# A nanobody against a nuclear transport factor 2 family protein

The site on this nuclear transport factor 2 family protein from Enterobacteriaceae consists largely of strands, where greasy side chains lie among charged ones and backbone groups. A binder must cover the nonpolar surface without stranding a polar group away from water. None of the nanobodies here has been made or assayed, and all structures and binding effects are computed.

Target sequence: MEGALAGVVERYLTMWAGGNSGVVPGLYHPAATLYAPGHCICTGEQDIGAQLSGYRASFADSETQLHHLIVRKDPHEPIRLSLRWSLLTWHDGYGKFGAPTRKPISITGISQLELRDGLIFREYLGIDELAIWSQIVN

Starting nanobody: QVQLVESGGGLVQAGGSLRLSCAASGIILRNQDLAWYRQDPGKQRALVARIQVGMPPIYDDSVKGRFTISRDNAKNTVHLQMNSLKPEDTAVYYCNALSRSRYRFYWGQGTQVTVSS

The predicted pose of the binder on its target:
């Protein structure tokens, strides 16, 4: 059980680290829902991949750091994970944040994941996009 | 405390050379990604050169062939050799480091480079 959870966490963080890659196959449940900044609700692996690609295409490949992980296991309930992570990278690509500026970008993410069948079935993603834009324009 | 300190700036005639240095304390630069940025009067900071661990350097098109970024792990420094300087190279130059061990970017205070005609 803990080894399987570590595998999901590792794949999730690796997805953020690879700025030019799309969603890692087999990470999201086919019926998954992503709640992203700006009241974006994405359903299904393809829709989620497109949404996340906008972030990842904007930034160079780097290394994600996990700062805190909380695991909640209740009887008869899905496993829930809460992650606080960061990505220190550069604005090297075209994506959600316009033309590349090559500026250093610090991203802090908070992700709440609900698992089903060892896959992410629901995600609430918190990224401060205004802070990203502030680093780009200042 | 982590501190980056630039030196080697100054006034130079067009066509001349300068060597900028950035000394680090509180972190070991060997495993960090390093860069030089410039800030023109009234403009935002712009990348000049970046050297990442295990990768070839990246240069802005305007300085390719004239500037060389390098690291000296023994001295814990990063350098920018600036040759064939032009008046448009006039700016404040900033050292920048990505520290993966400290989970943050660090900046120096900057050094002025002035290239006269």
């Amino acid at each position: 059980m803990e080894g399987a959870l570590a595998g999901v966490v590792e794949r999730y963080l690796t997805m953020w680290a690879g700025g030019n890659s799309g969603v890692v196959p087999g990470l999201y449940h086919p019926a998954a829902t992503l709640y992203a900044p700006g009241h974006c609700i994405c359903t299904g692996e393809q829709d989620i991949g497109a949404q996340l690609s906008g972030y990842r295409a904007s930034f160079a490949d780097s290394e994600t750091q996990l700062h805190h992980l909380i695991v909640r296991k209740d009887p008869h309930e899905p496993i829930r994970l809460s992650l606080r992570w960061s990505l220190l990278t550069w604005h090297d690509g075209y994506g959600k944040f316009g033309a590349p500026t090559r500026k250093p970008i610090s991203i802090t993410g908070i992700s709440q994941l609900e698992l089903r069948d060892g896959l992410i079935f629901r995600e609430y993603l918190g990224i401060d996009e205004l802070a990203i834009w502030s680093q780009i324009v200042n | 405390q982590v501190q980056l300190v630039e030196s080697g700036g100054g006034l130079v005639q067009a066509g001349g050379s300068l060597r900028l240095s950035c000394a680090a304390s509180g972190i070991i630069l060997r495993n960090q990604d390093l860069a030089w940025y410039r800030q023109d009067p009234g403009k935002q900071r712009a990348l000049v050169a970046r050297i990442q661990v295990g990768m070839p350097p990246i240069y802005d098109d305007s300085v390719k062939g004239r500037f060389t970024i390098s690291r000296d792990n023994a001295k814990n420094t990063v350098h920018l050799q600036m040759n064939s300087l032009k008046p448009e190279d006039t700016a404040v130059y900033y050292c920048n480091a990505l520290s993966r061990s400290r989970y943050r970017f660090y900046w120096g205070q900057g050094t002025q480079v002035t290239v006269s005609s």

Numbering is sequential along each chain, rather than by an antibody scheme. Each candidate mutates the running best, initially the starting nanobody.

## CDR2 and the target's W90

The first candidate, Q52W, enlarges a CDR2 glutamine that rests against the target's W90. Predicted binding worsens sharply. The tryptophan still meets W90, while binder R50 gains a hydrogen bond to the backbone of target R102 and binder Q44 loses touch with target V137. These shifts do not explain so large a loss.

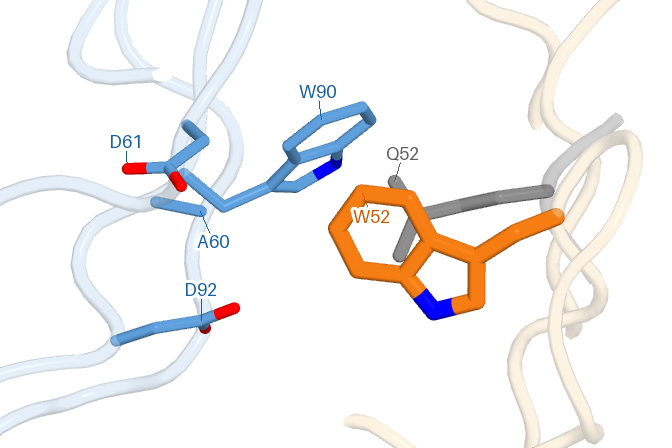
Q52W near target D61, W90 and D92, with the old side chain gray, the new one orange and target residues blue. Only one of the repeated predictions is pictured each time, with dashes for its possible hydrogen bonds; the text goes by what most predictions agree on, which may be fewer bonds.

Binder R50 lies against target W90 and forms a salt bridge with target D92, despite the like charge of target R102 nearby. R50F/R104Y replaces it along with a CDR3 arginine that only grazes target L88. This variant is predicted to bind far more weakly than the running best. No reliable pose emerges. Phenylalanine cannot pair with D92, but either mutation could be responsible.

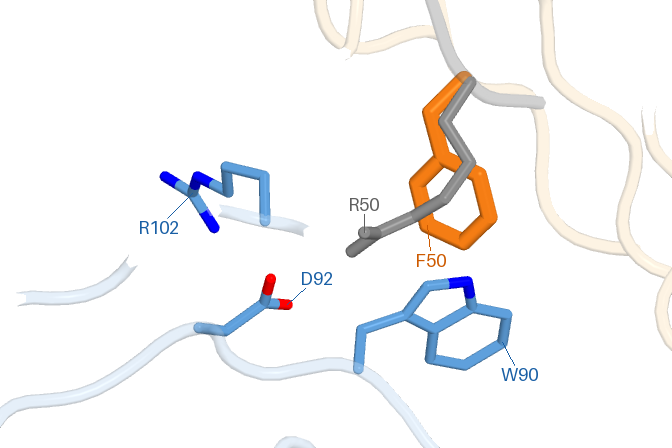
R50F, laid onto the earlier design's pose, with target W90, D92 and R102.

R50K changes that CDR2 arginine alone and keeps its charge. The mutation greatly weakens predicted binding, and the binder again cannot be placed with confidence. Charge alone seems insufficient: arginine's flat guanidinium group may be needed to lie against W90 while reaching D92.

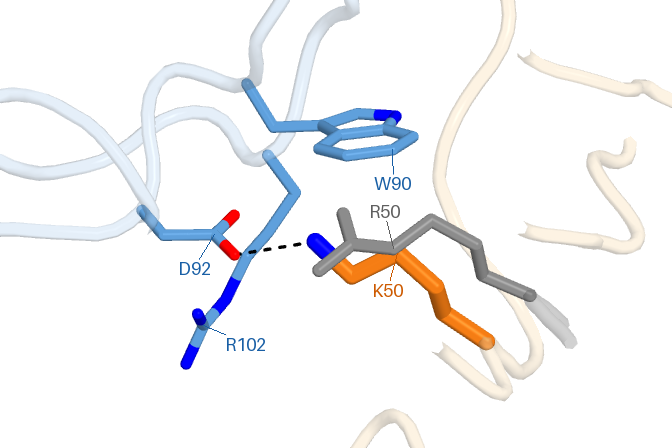
R50K with target W90, D92 and R102.

## CDR1, CDR3 and the target's strands

R100S shortens a CDR3 arginine that hydrogen-bonds to target S62. Modelled binding holds, and the running best is unchanged. Serine only brushes target E63, suggesting that the lost bond contributes little.

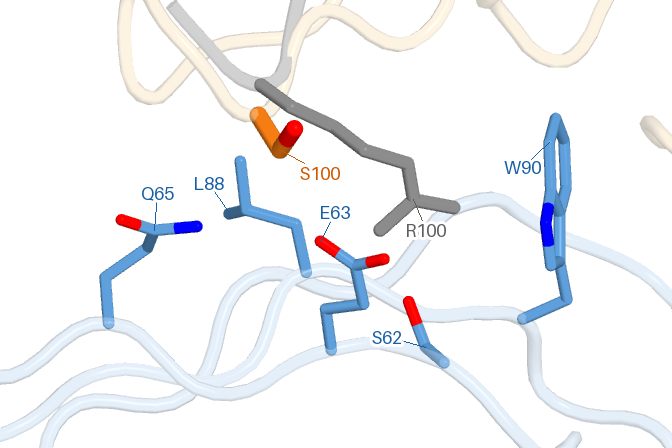
R100S with target S62, E63, Q65, L88 and W90.

D33S replaces a CDR1 aspartate lying against target W90. This variant is expected to bind more strongly and becomes the running best. Serine keeps the same contact, so the gain may come from having a small, neutral group beside the ring, where a carboxylate is costly to shield from water.

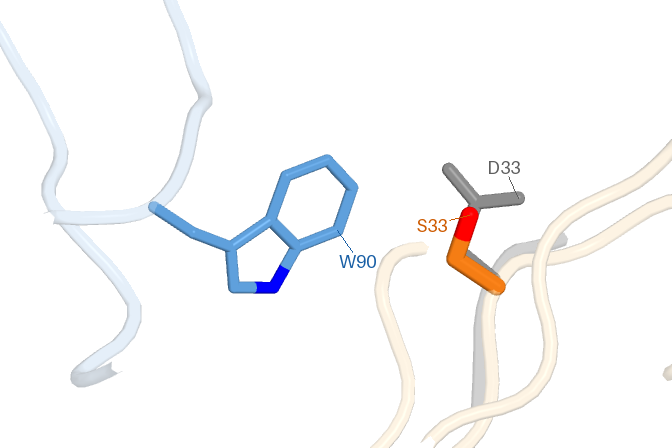
D33S beside target W90.

In this new background, binder R100 forms a salt bridge with target E63, and binder F105 touches target L88, W90, P104 and I105. R100L/F105Y changes both and weakens predicted binding. Leucine touches E63 without pairing with its charge. Tyrosine gains a hydrogen bond to the backbone of target T89 but loses I105. Either the lost bridge or the partly buried hydroxyl could be the cost.

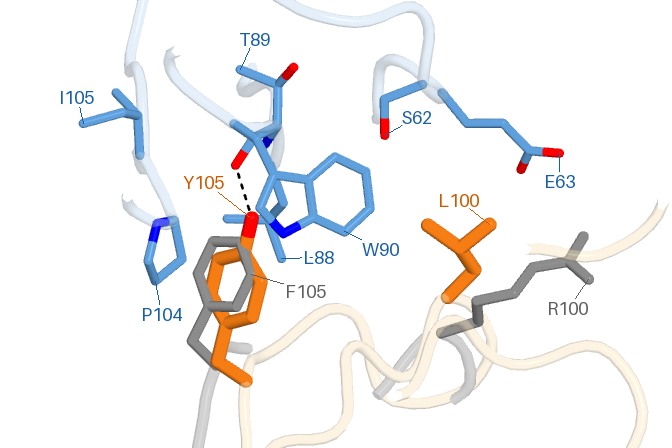
R100L/F105Y with target E63, L88, T89, W90, P104 and I105.

R50P/R100H replaces the binder arginines paired with target D92 and E63, respectively. Computed binding worsens greatly, with no dependable pose. Losing R50 is the likelier cause, given the lysine result, although the pair does not isolate it.

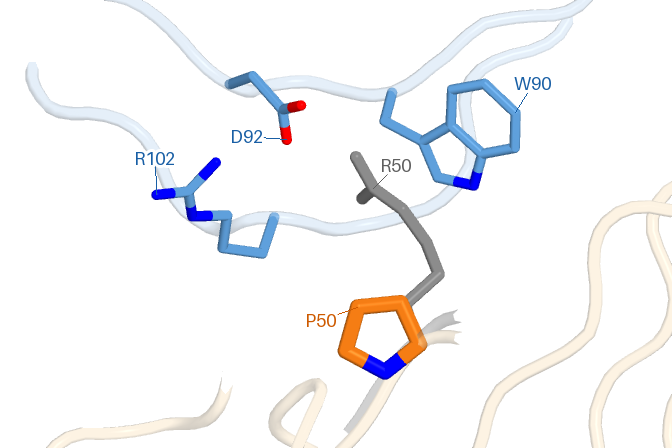
R50P, laid onto the earlier design's pose, with target W90, D92 and R102.

L98M/Y103F alters CDR3, where L98 touches target L88 and W90, and Y103 lies along target Q65, S86 and L88, hydrogen-bonding to the strands' backbone. The variant is predicted to bind more strongly, and both mutations are carried forward. Methionine additionally reaches target E63, while phenylalanine contacts the target from E63 to Q65 and from S86 to L88. Broader packing appears to outweigh the lost hydrogen bonds, though neither mutation can be credited alone.

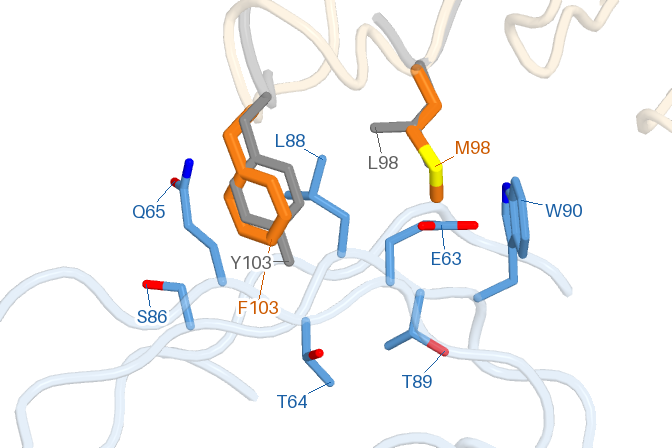
L98M/Y103F with target E63, T64, Q65, S86, L88 and W90.

## Around the target's D61, D92 and P104

R50A trims the side chain spanning target W90 and D92 to a methyl group. It sharply weakens predicted binding and leaves the pose uncertain. Since small and large replacements fare alike, the arginine's own contacts probably matter more than crowding.

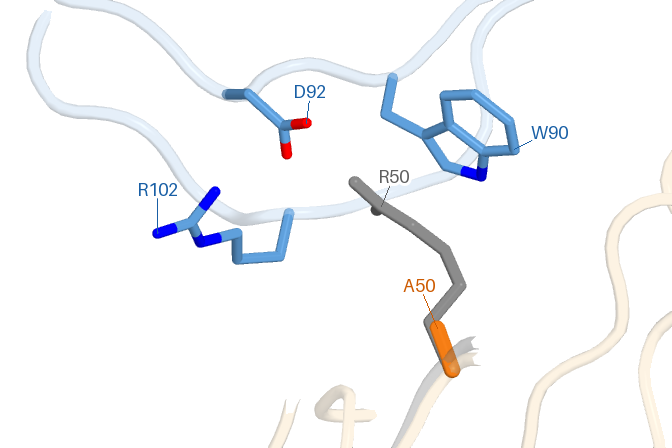
R50A, laid onto the earlier design's pose, with target W90, D92 and R102.

M55K/F105W changes a CDR2 methionine that skims target D61 and the CDR3 phenylalanine over target L88, W90, P104 and I105. Predicted binding improves, making this the running best. Lysine forms a salt bridge with D61. Tryptophan covers target L88, T89, W90 and P104 and hydrogen-bonds to the I105 backbone, while binder D60 gains a bridge to target R102. Both the charge pairing and the larger ring plausibly help, but their shares are unknown.

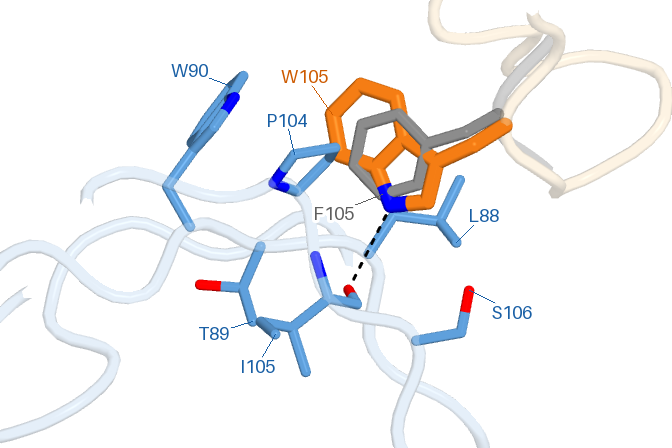
F105W with target L88, T89, W90, P104, I105 and S106.

S33V/Q52M replaces two binder residues touching target W90, of which Q52 now also hydrogen-bonds to target D61. Weaker binding is expected. Valine keeps its contact, but methionine scarcely reaches W90 and loses the hydrogen bond. The salt bridges from binder K55 and D60 also disappear, suggesting that these greasier side chains unsettle the polar contacts nearby.

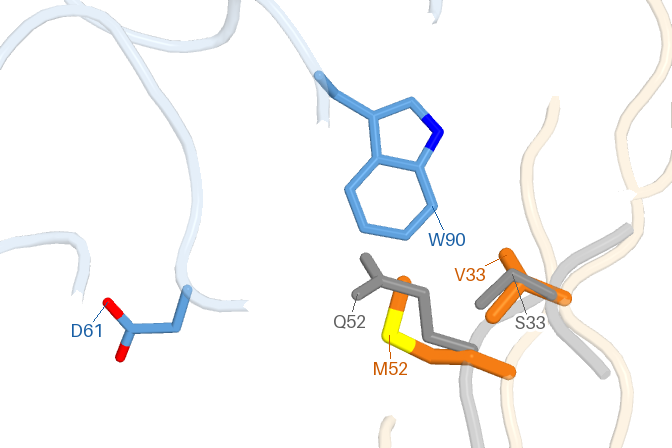
S33V/Q52M with target D61 and W90.

Q52L/W105L puts leucine in place of that same glutamine and the tryptophan covering target L88 through W90. The pair weakens modelled binding. Binder L52 touches W90, but neither it nor K55 bonds to target D61. Binder L105 meets target P104, I105 and S106, giving up L88 through W90 and the backbone hydrogen bond. Either loss could account for the decline.

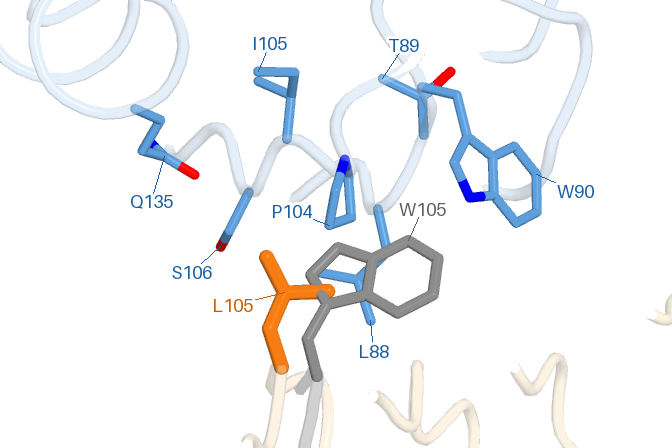
W105L with target L88, T89, W90, P104, I105 and S106.

## CDR3 and the interface margins

S99G removes a CDR3 side chain in only glancing contact with target L88. Predicted binding holds, and the mutation is not kept. Glycine is equally peripheral. Binder D60 loses its bridge to target R102, so that bridge seems dispensable.

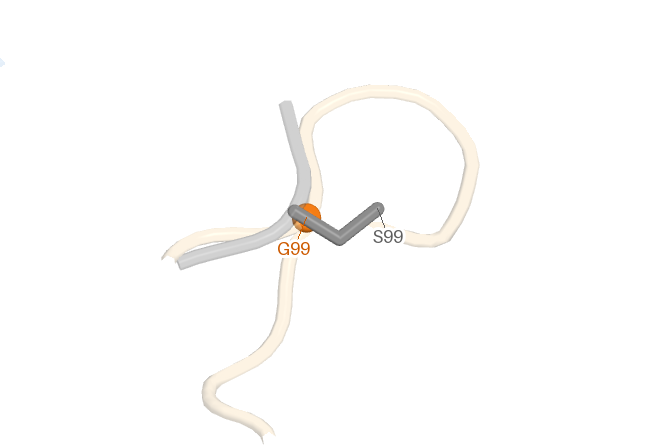
S99G, with no target residue close enough to draw.

R50I/F103L replaces the binder's partner for target W90 and D92 together with the ring lying across the target's strands near Q65 and L88. The variant is expected to bind far more weakly. No trustworthy pose is found, as with the earlier replacements of R50, so the leucine's effect cannot be read separately.

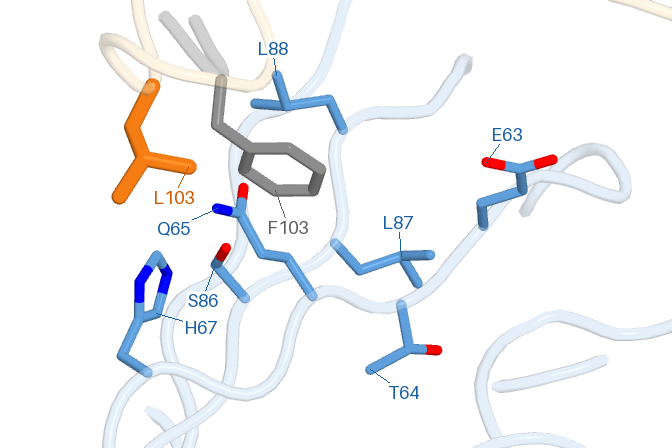
F103L with target E63, Q65, H67, S86 and L88.

N96R lengthens a residue at the base of CDR3 that just reaches target P104. It greatly weakens predicted binding. Arginine now presses against P104, but binder W107 loses its own contact there, and the D60 bridge goes too. The long, charged side chain may disrupt packing around the proline.

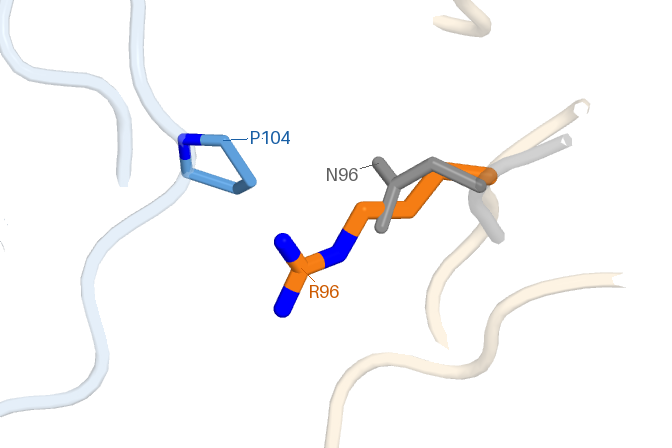
N96R beside target P104.

S33Q/F103L enlarges the serine beside target W90 and shrinks the phenylalanine spanning the target's strands. Computed binding worsens sharply. Glutamine still touches W90, whereas leucine meets only target Q65 and H67. The lost aromatic coverage is a plausible cause, although extra bulk at binder position 33 may contribute.

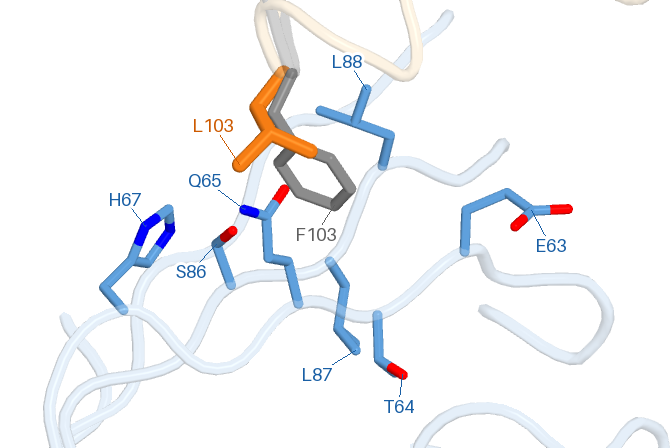
F103L with target E63, T64, Q65, H67, S86, L87 and L88.

Y59M replaces a CDR2 tyrosine at the fringe of target R102. Binding is expected to be on par with the running best, which stays in place. Methionine makes no lasting target contact and the D60 bridge is again lost, suggesting that this margin contributes little.

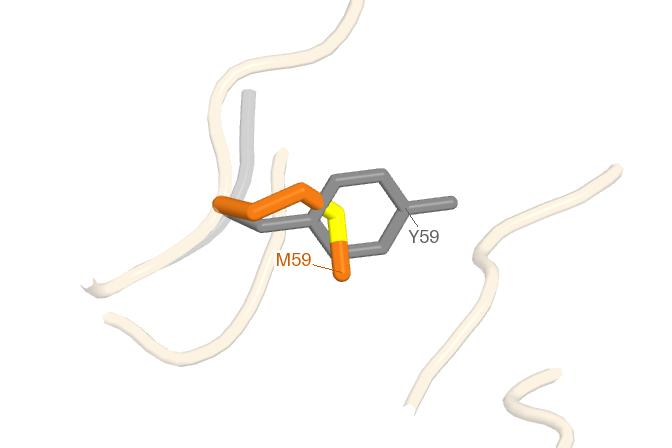
Y59M, with no target residue close enough to draw.

## What this target wants

The best design carries D33S/M55K/L98M/Y103F/F105W. It has a confidently modelled interface and is predicted to bind far better than the starting nanobody.

Final nanobody: QVQLVESGGGLVQAGGSLRLSCAASGIILRNQSLAWYRQDPGKQRALVARIQVGKPPIYDDSVKGRFTISRDNAKNTVHLQMNSLKPEDTAVYYCNAMSRSRFRWYWGQGTQVTVSS

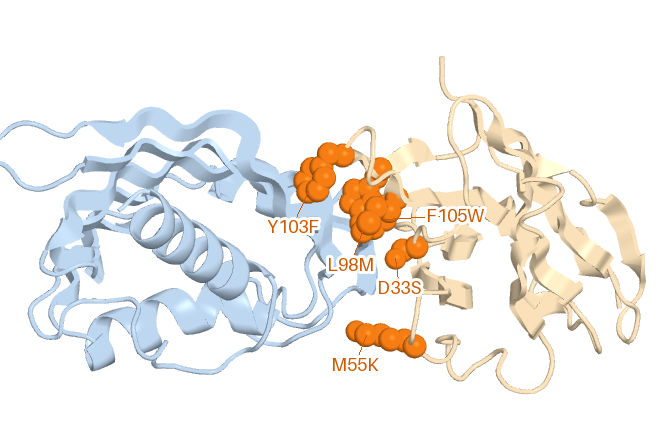
The final complex, with the target pale blue, the binder pale orange and side chains that differ from the start as orange spheres.

The predictions most clearly favor arginine at binder position 50, against target W90 and D92, where even lysine does not substitute. Around W90 they favor a small, neutral serine at binder position 33 and glutamine at 52, which joins the binder's K55 in engaging target D61.

Across the target's strands, they favor broad nonpolar coverage from binder M98, F103 and W105, with the tryptophan also bonding to the backbone. These residues and K55 entered in pairs, so their individual contributions remain uncertain. The framework residues Y37, Q44, L47 and W107, never mutated, hold the target's R102 to P104 stretch and V137. Binder positions 59, 99 and 100 each tolerate the single substitution tried.

The predictions argue against replacing the binder's R50, placing tryptophan at 52 or putting arginine at 96. Less conclusively, they also disfavor greasy side chains at 52 and shrinking the rings at 103 and 105 to leucine.